# Substitutions in a minibinder against an MT0933-like antitoxin

Target, an MT0933-like antitoxin protein from Streptomycetaceae: MSLKDTLKAKAEHARARAGAKAGDFMEQHGEAIGTRLDKVARTVDEKTKHKYSGKIHKGVDKTKDAMEHLKDGGSKETP

Starting binder, 90 residues: SAKPTAAIILLAAMFLIIELIDAFDKGEMSKKDFRKALEGIKGMSDMPEAKKLINKVVKLVKKYIKDRNAARKEIARTYDDMDDTIAKLA

This is the structural model for those sequences.
């Protein structure tokens, strides 16, 4: 079993726990949090000369998905 | 829930590191580039609780870069600590 698979299971568990509370975060802090996550993605992407932009954005998007899915609650049209 | 931004930053670090490990394991990312990405991750938070865990996991992942058999259980345990801290800060 790969380290990646082990860590993915643990991160998904953490996302689910944080996601249960993420709606309140997004209402209180959403713009600041989003800006900070985007800055992190830019920093890591620049340090790696944009060679891994897709993977970097995927990591950030997993974080944002926890907040978005709980806030929206139900089925919604494509973003 | 005094520090919810740090919780989200910890979660982002967890997922970013997973994507980097995946790329590294597939041969798509060099050791040099992986270390550079980890330096960017270390700069994610100035809040002490998040900063300590991020620095710890980055140090352990650097051991994994040098030897893929090293630090695996320690990284996994640090992810458990990050999970618990996220829940506390959220």

The site is mostly helical, with hydrophobic patches bordered by lysines and arginines. Binder helix 1 runs through its middle, touching both the target's N-terminal stretch and the region around target T63 and M67. Helix 4 follows the target from L3 to K21, while helix 2 and the loop before it lie near target K47 and Y52.

All structures here are predictions, and every binding outcome is computed from them rather than measured. Each variant is built on the incumbent, the best design so far, and compared with it. Substitutions are always in the binder.

## 1. M29→Q + G40→S

Binder M29 rests on target Y52, and G40 grazes target T43, V44 and K47. Computed binding goes down, so the starting design stays. Q29 still meets Y52 and S40 settles against V44, but helix 1 trades several contacts. The local contacts do not explain the decline.

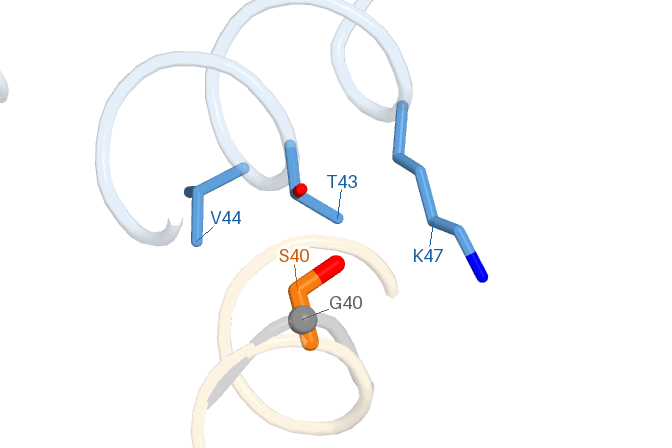
G40→S near target T43, V44 and K47, with the old side chain gray, the new one orange and target residues blue. Each close-up shows one of several predicted models, with close polar atoms joined by dashes; the text goes by what most predictions agree on, which may be fewer bonds.

## 2. F15→Y + D83→E

Binder F15 lies among target A11, E12, R15, G59 and K62. D83 touches target A14, hydrogen-bonds to H13 and forms a salt bridge with R17. By the model, this variant is more likely to bind, and it becomes the incumbent.

Y15 leaves target E12 and R15 and adds T63. E83 keeps the salt bridge and leans on H13 without the hydrogen bond. Both substitutions extend a side chain while keeping much of its character, and either could improve the fit.

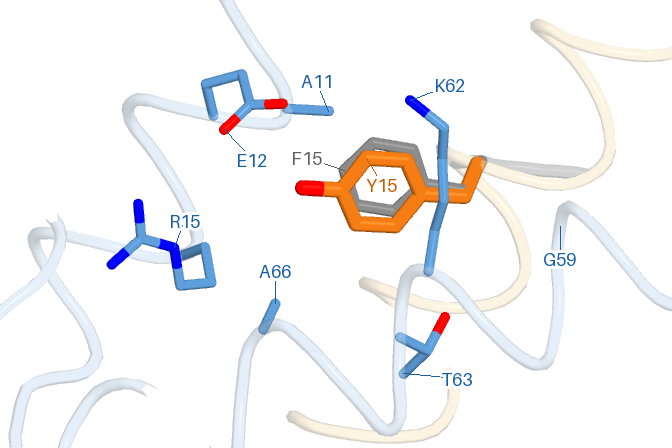
F15→Y among target A11, E12, R15, G59, K62 and T63.

## 3. S30→F + A76→F + E83→L

Binder S30 only brushes target Y52, as A76 does target T6, L7 and K10. E83 pairs with target R17. Computed binding goes up, and all three substitutions are carried forward.

F76 spreads across target L3, T6, L7 and K10, plausibly covering nonpolar surface that alanine leaves open. F30 makes a backbone hydrogen bond to Y52. L83 stays on target H13 and A14 but gives up the salt bridge, so it may not share in the gain.

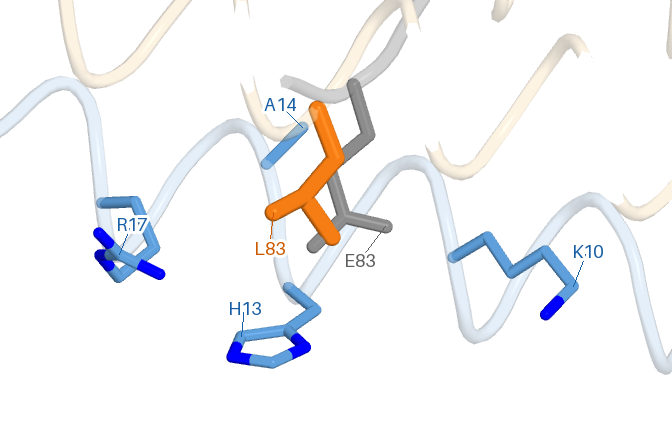
E83→L beside target K10, H13, A14 and R17.

## 4. I18→D + F76→W

Binder I18 sits on target L7 and K8, next to the patch under F76. Computed binding drops sharply, and the incumbent stands. Neither new residue holds a steady target contact. Aspartate probably suits the leucine surface poorly, and tryptophan may be too bulky, but their effects cannot be separated.

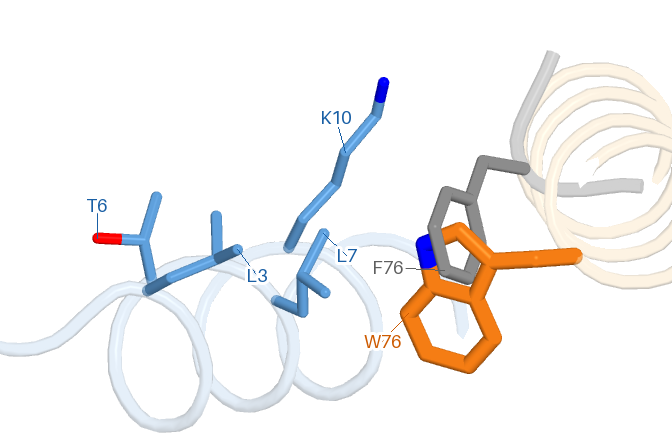
F76→W with target L3, T6, L7 and K10.

## 5. P4→V + F30→S + Y79→F

Binder P4 touches target F25, F30 bonds to target Y52, and Y79 lies on target L7 and K10. The model finds this variant less likely to bind, and it is set aside. V4 adds target A22 and F79 keeps the tyrosine's partners, while S30 loses the backbone hydrogen bond. That loss is one plausible cause.

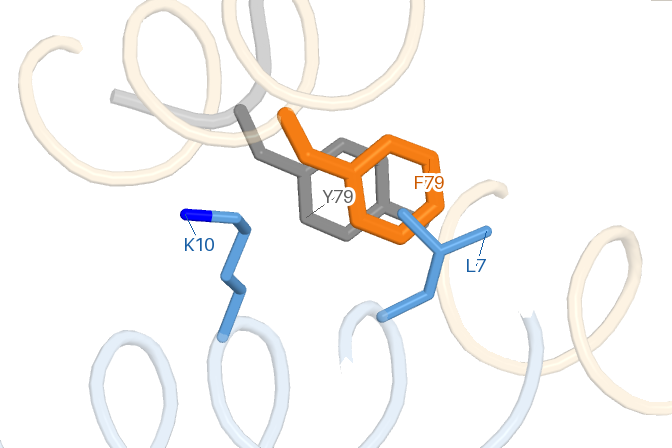
Y79→F beside target L7 and K10.

## 6. I21→V + K36→R + F76→A

Binder I21 meets target L3, K36 rests on target K47 close to the like-charged K49, and F76 covers the patch around target L7. With these substitutions computed binding goes down, and none is kept. V21 adds target K4, and R36 preserves the charge conflict. A76 scarcely reaches the target, making the missing ring the likeliest cost.

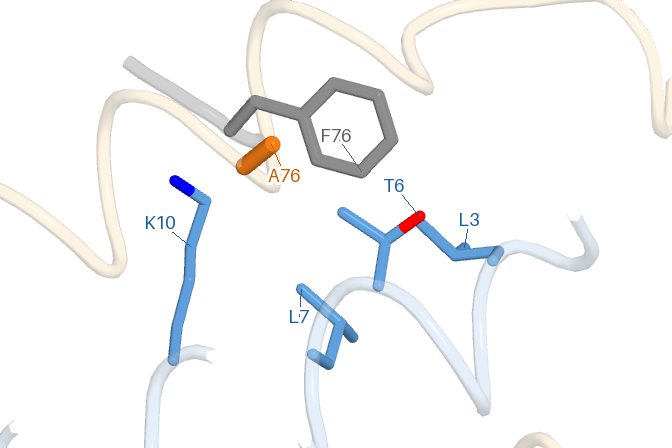
F76→A with target L3, T6, L7 and K10.

## 7. F30→K + I86→E

Binder F30 bonds through its backbone to target Y52, and I86 touches target A18. The result is less likely to bind, by the model, so the incumbent remains. K30 keeps the hydrogen bond, which evidently needs no aromatic ring. E86 has no lasting partner, and replacing a nonpolar contact with a charge may account for the decline.

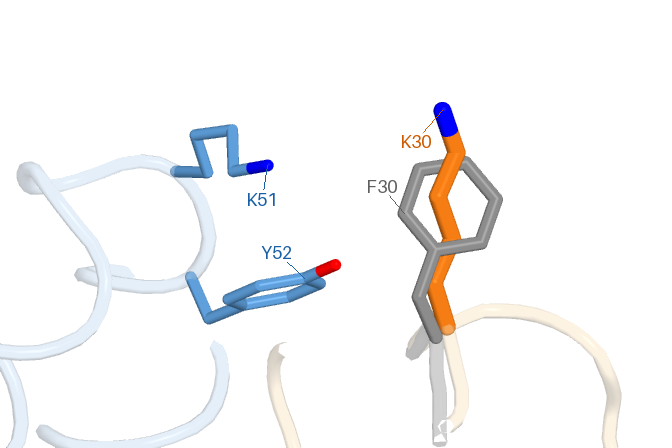
F30→K near target K51 and Y52.

## 8. E39→Y + M44→Y + F76→H

Binder E39 lies against target K47, M44 against target V40, and F76 against target L3, T6, L7 and K10. Computed binding falls steeply, and the variant is dropped. Y39 retains K47, Y44 adds a hydrogen bond to the backbone of target R36, and H76 loses L3. A more polar ring at 76 and one less acid near the target's lysines could both contribute.

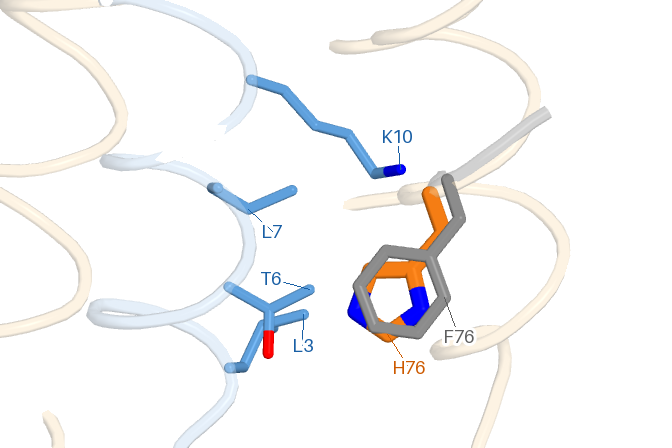
F76→H with target L3, T6, L7 and K10.

## 9. M14→F + E39→K

Binder M14 spans target A11 and A14, while E39 touches target K47. By the model, binding becomes far less likely, and the incumbent holds. F14 reaches only A11, and K39 loses steady contact. A rigid ring may follow the alanine surface less well than methionine, and the new lysine may be repelled by K47.

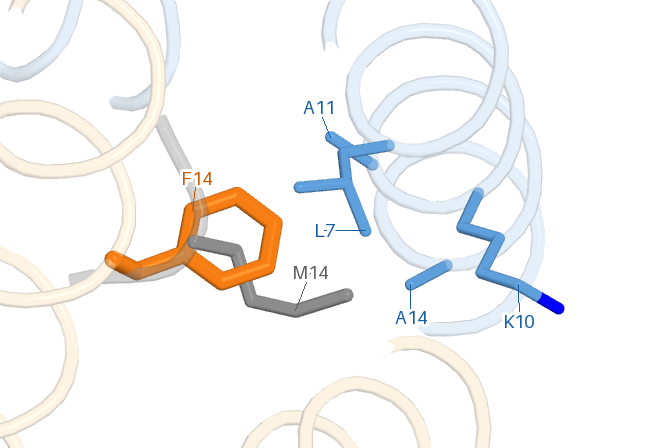
M14→F near target L7, K10, A11 and A14.

## 10. M14→Q + Y79→M

Binder M14 covers target A11 and A14, and Y79 covers target L7 and K10. Computed binding goes down by a large margin, so neither substitution stays. Q14 loses A14 and M79 loses K10. Glutamine is flexible and close to methionine in size, which suggests that nonpolar character matters at 14, although removing the ring at 79 could be just as costly.

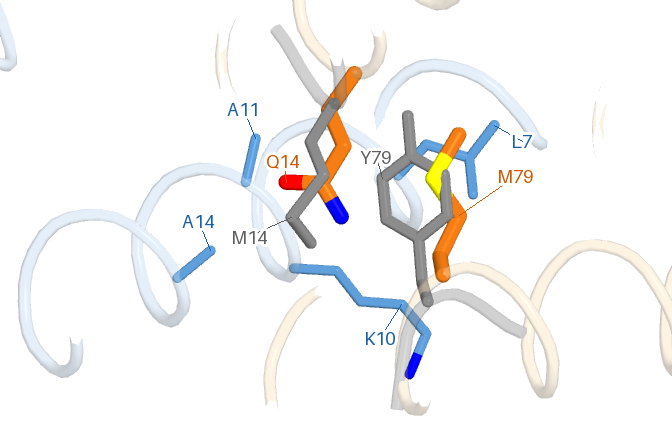
M14→Q + Y79→M beside target L7, K10, A11 and A14.

## 11. E19→D + D33→P + A37→Q

Binder E19 forms a salt bridge with target K62. D33 pairs with target K51 and hydrogen-bonds to Y52, and A37 skims target V44 and T48. This variant is much less likely to bind in the model and is discarded.

D19 keeps its salt bridge and Q37 meets V44. P33 touches T48 and Y52 but loses both polar bonds, and binder F30 loses its bond to Y52 too. Proline probably disrupts this network and may also strain helix 2.

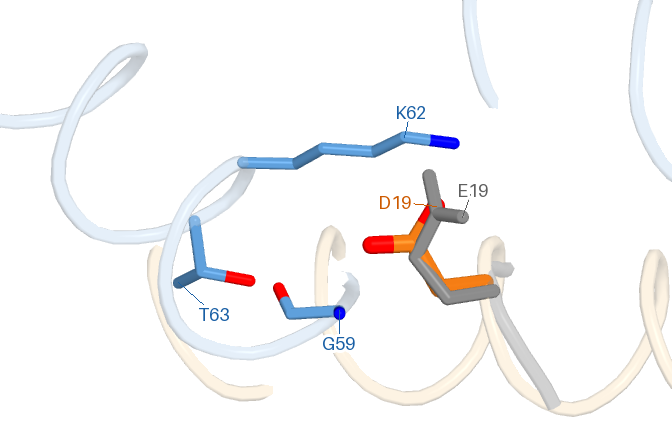
E19→D near target G59, K62 and T63.

## 12. I9→K + E28→K + L83→D

Binder I9 touches target R36, E28 touches target K55, and L83 touches target H13 and A14. Computed binding is essentially unchanged, and the incumbent stays. Both lysines keep the old partners, now meeting positive charge with positive charge. D83 restores the hydrogen bond to H13 and the salt bridge with target R17, so gains and costs may cancel.

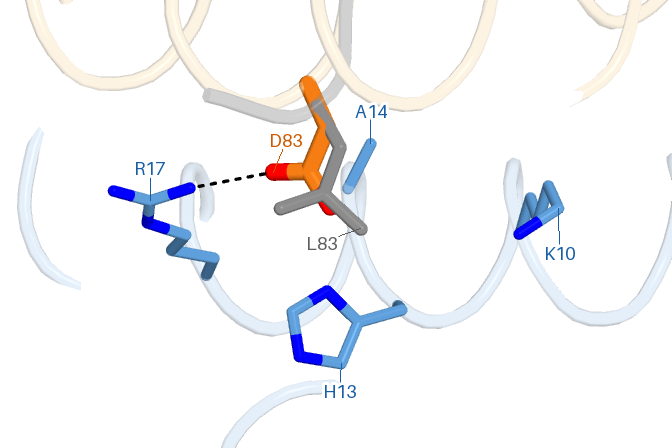
L83→D beside target K10, H13, A14 and R17.

## 13. I8→M + E39→S + R72→D

Binder I8 nestles against target F25, M26 and I33. E39 contacts target K47, and R72 contacts target L3. The model rates this variant about as likely to bind as the incumbent, which is retained. M8 also reaches target A22, M67 and L70, whereas S39 nearly loses K47 and D72 disengages. Broader packing at 8 may offset those losses.

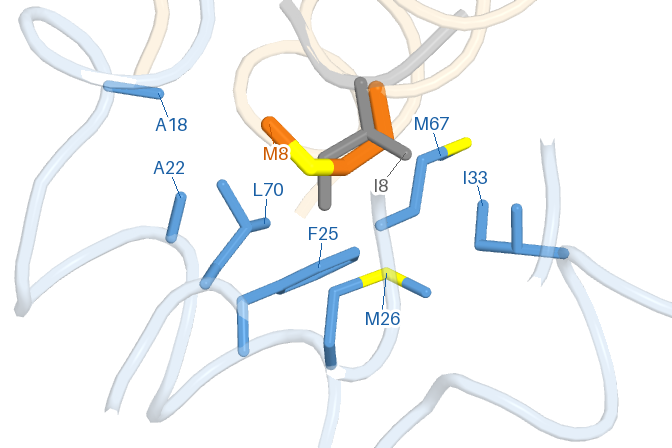
I8→M among target A22, F25, M26, I33, M67 and L70.

## 14. M14→W + A90→I

Binder M14 lies over target A11 and A14, and the terminal A90 touches target A18. A large fall in computed binding rules the pair out. W14 leaves both alanines for target L7, and I90 moves to target K21 and F25. As with phenylalanine and glutamine at 14, contact with target A14 disappears, suggesting that methionine fits this shallow surface particularly well.

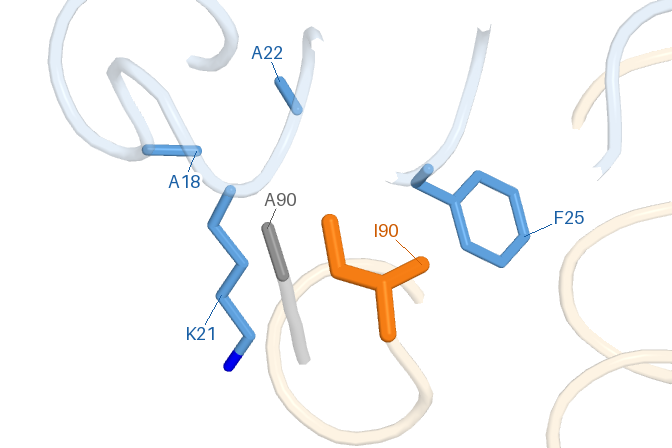
A90→I near target A18, K21, A22 and F25.

## 15. F30→S + K59→S

Binder F30 bonds to target Y52, while binder K59, in helix 3, has no regular target partner. Computed binding goes down heavily, leaving the incumbent in place. S30 again loses the hydrogen bond, and S59 remains out of contact. Serine may alter the loop's shape. The drop exceeds that of variant 5, however, so an indirect effect from position 59 is also possible.

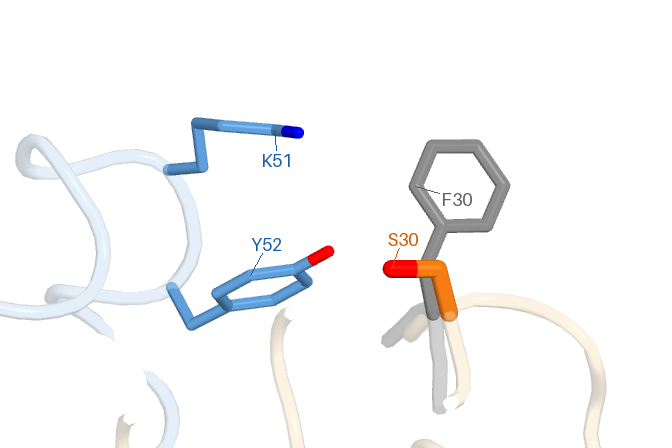
F30→S near target K51 and Y52.

## 16. I9→Y + A12→G + Y79→F

Binder I9 meets target R36, A12 lightly touches target L37, T63 and M67, and Y79 rests on target L7 and K10. Binding is less likely by the model, and the variant is not kept. Y9 adds target I33, F79 holds the same partners, and G12 only brushes T63. Glycine may loosen helix 1, though losing the hydroxyl at 79, as in variant 5, could also matter.

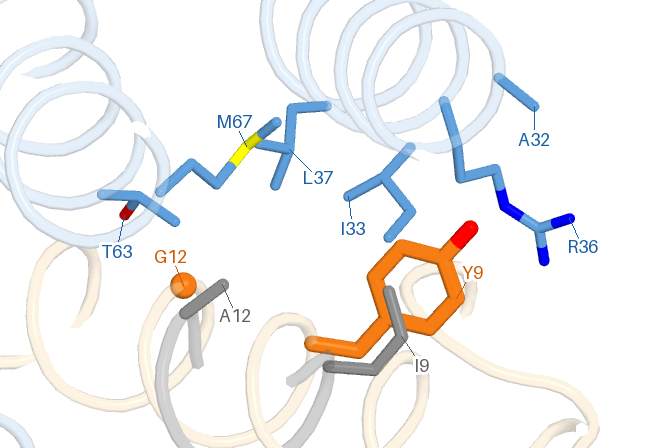
I9→Y + A12→G near target I33, R36, L37, T63 and M67.

## 17. A23→L + L83→E

Binder A23 makes no consistent target contact, and L83 lies on target H13 and A14. Computed binding goes up, making this the new incumbent.

L23 reaches target K55, probably using the lysine's nonpolar stem. E83 keeps the leucine's partners, hydrogen-bonds to H13 and forms a salt bridge with target R17, which now pairs with binder D84 too. Glutamate seems to combine packing with a complementary charge, but neither substitution is tested alone.

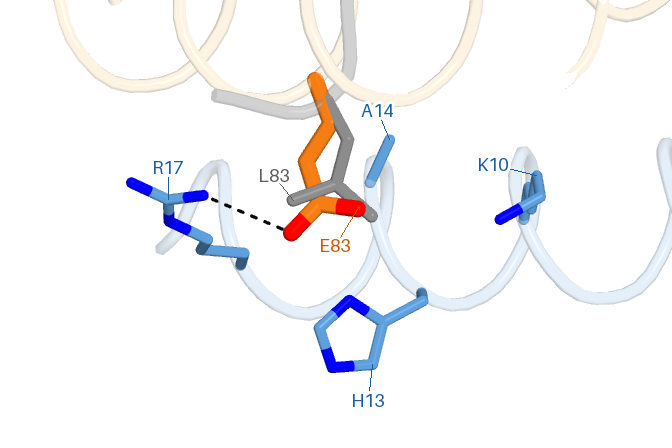
L83→E beside target K10, H13, A14 and R17.

## 18. A12→G + E39→L + I41→L

Binder A12 now sits against target L37 and M67. E39 touches target K47, and I41 grazes target V40 and V44. The variant is less likely to bind, by the model, and is set aside. L39 and L41 keep much the same contacts. G12 retains only glancing ones, and binder L11 and Y15 both lose target M67. As in variant 16, glycine may weaken the packing of helix 1.

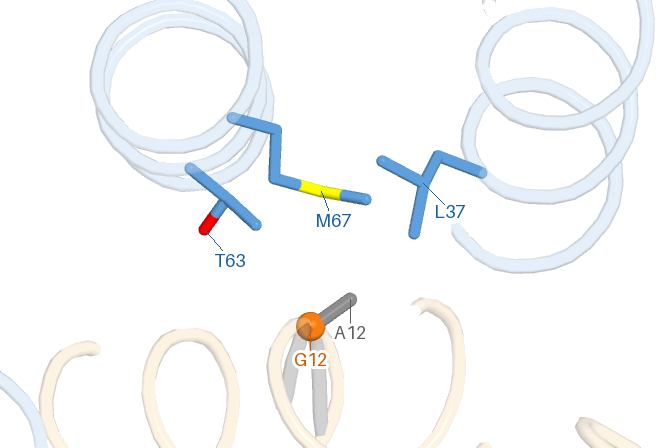
A12→G near target L37, T63 and M67.

## The best design and what the target wants

Variant 17 is the best overall, with computed binding far above that of the starting design. Its net change is F15→Y + A23→L + S30→F + A76→F + D83→E.

Final sequence: SAKPTAAIILLAAMYLIIELIDLFDKGEMFKKDFRKALEGIKGMSDMPEAKKLINKVVKLVKKYIKDRNAARKEIFRTYDDMEDTIAKLA

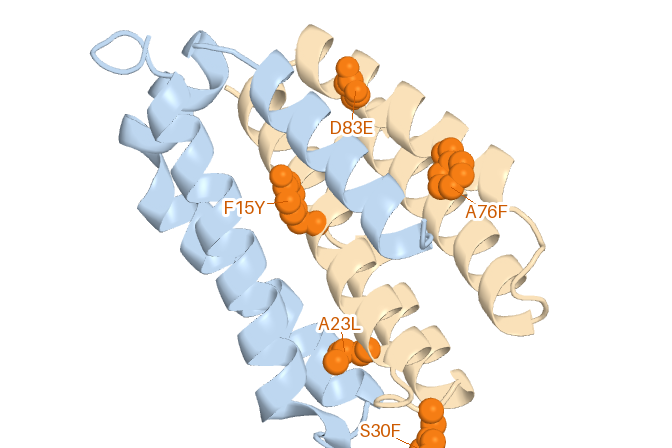
The whole final complex, with the target pale blue, the binder pale orange and side chains that differ from the start as orange spheres.

Every variant combines substitutions, so preferences at single positions are inferences. The predictions favor a largely nonpolar face on binder helix 1, built from I8, L11, A12, M14, Y15, L16 and I18, with methionine spanning target A11 and A14 and binder L23 extending the face to target K55. On helix 4, they favor phenylalanine at 76 and tyrosine at 79, over target L7 and K10.

Around that core, the predictions favor acids facing the target's basic residues: binder E19 with target K62, D22 with K4, D33 with K51, D80 with K10, and E83 and D84 with R17. Position 83 is fairly tolerant, since leucine and aspartate also appear in competitive designs. The hydrogen bonds from binder F30 and D33 to target Y52 appear worth preserving.

Computed binding is lower in variants with glycine at 12, an aromatic residue or glutamine at 14, an acid at 18 or 86, serine at 30, proline at 33, or a replacement for F76 or Y79. New contacts elsewhere do not rescue those variants.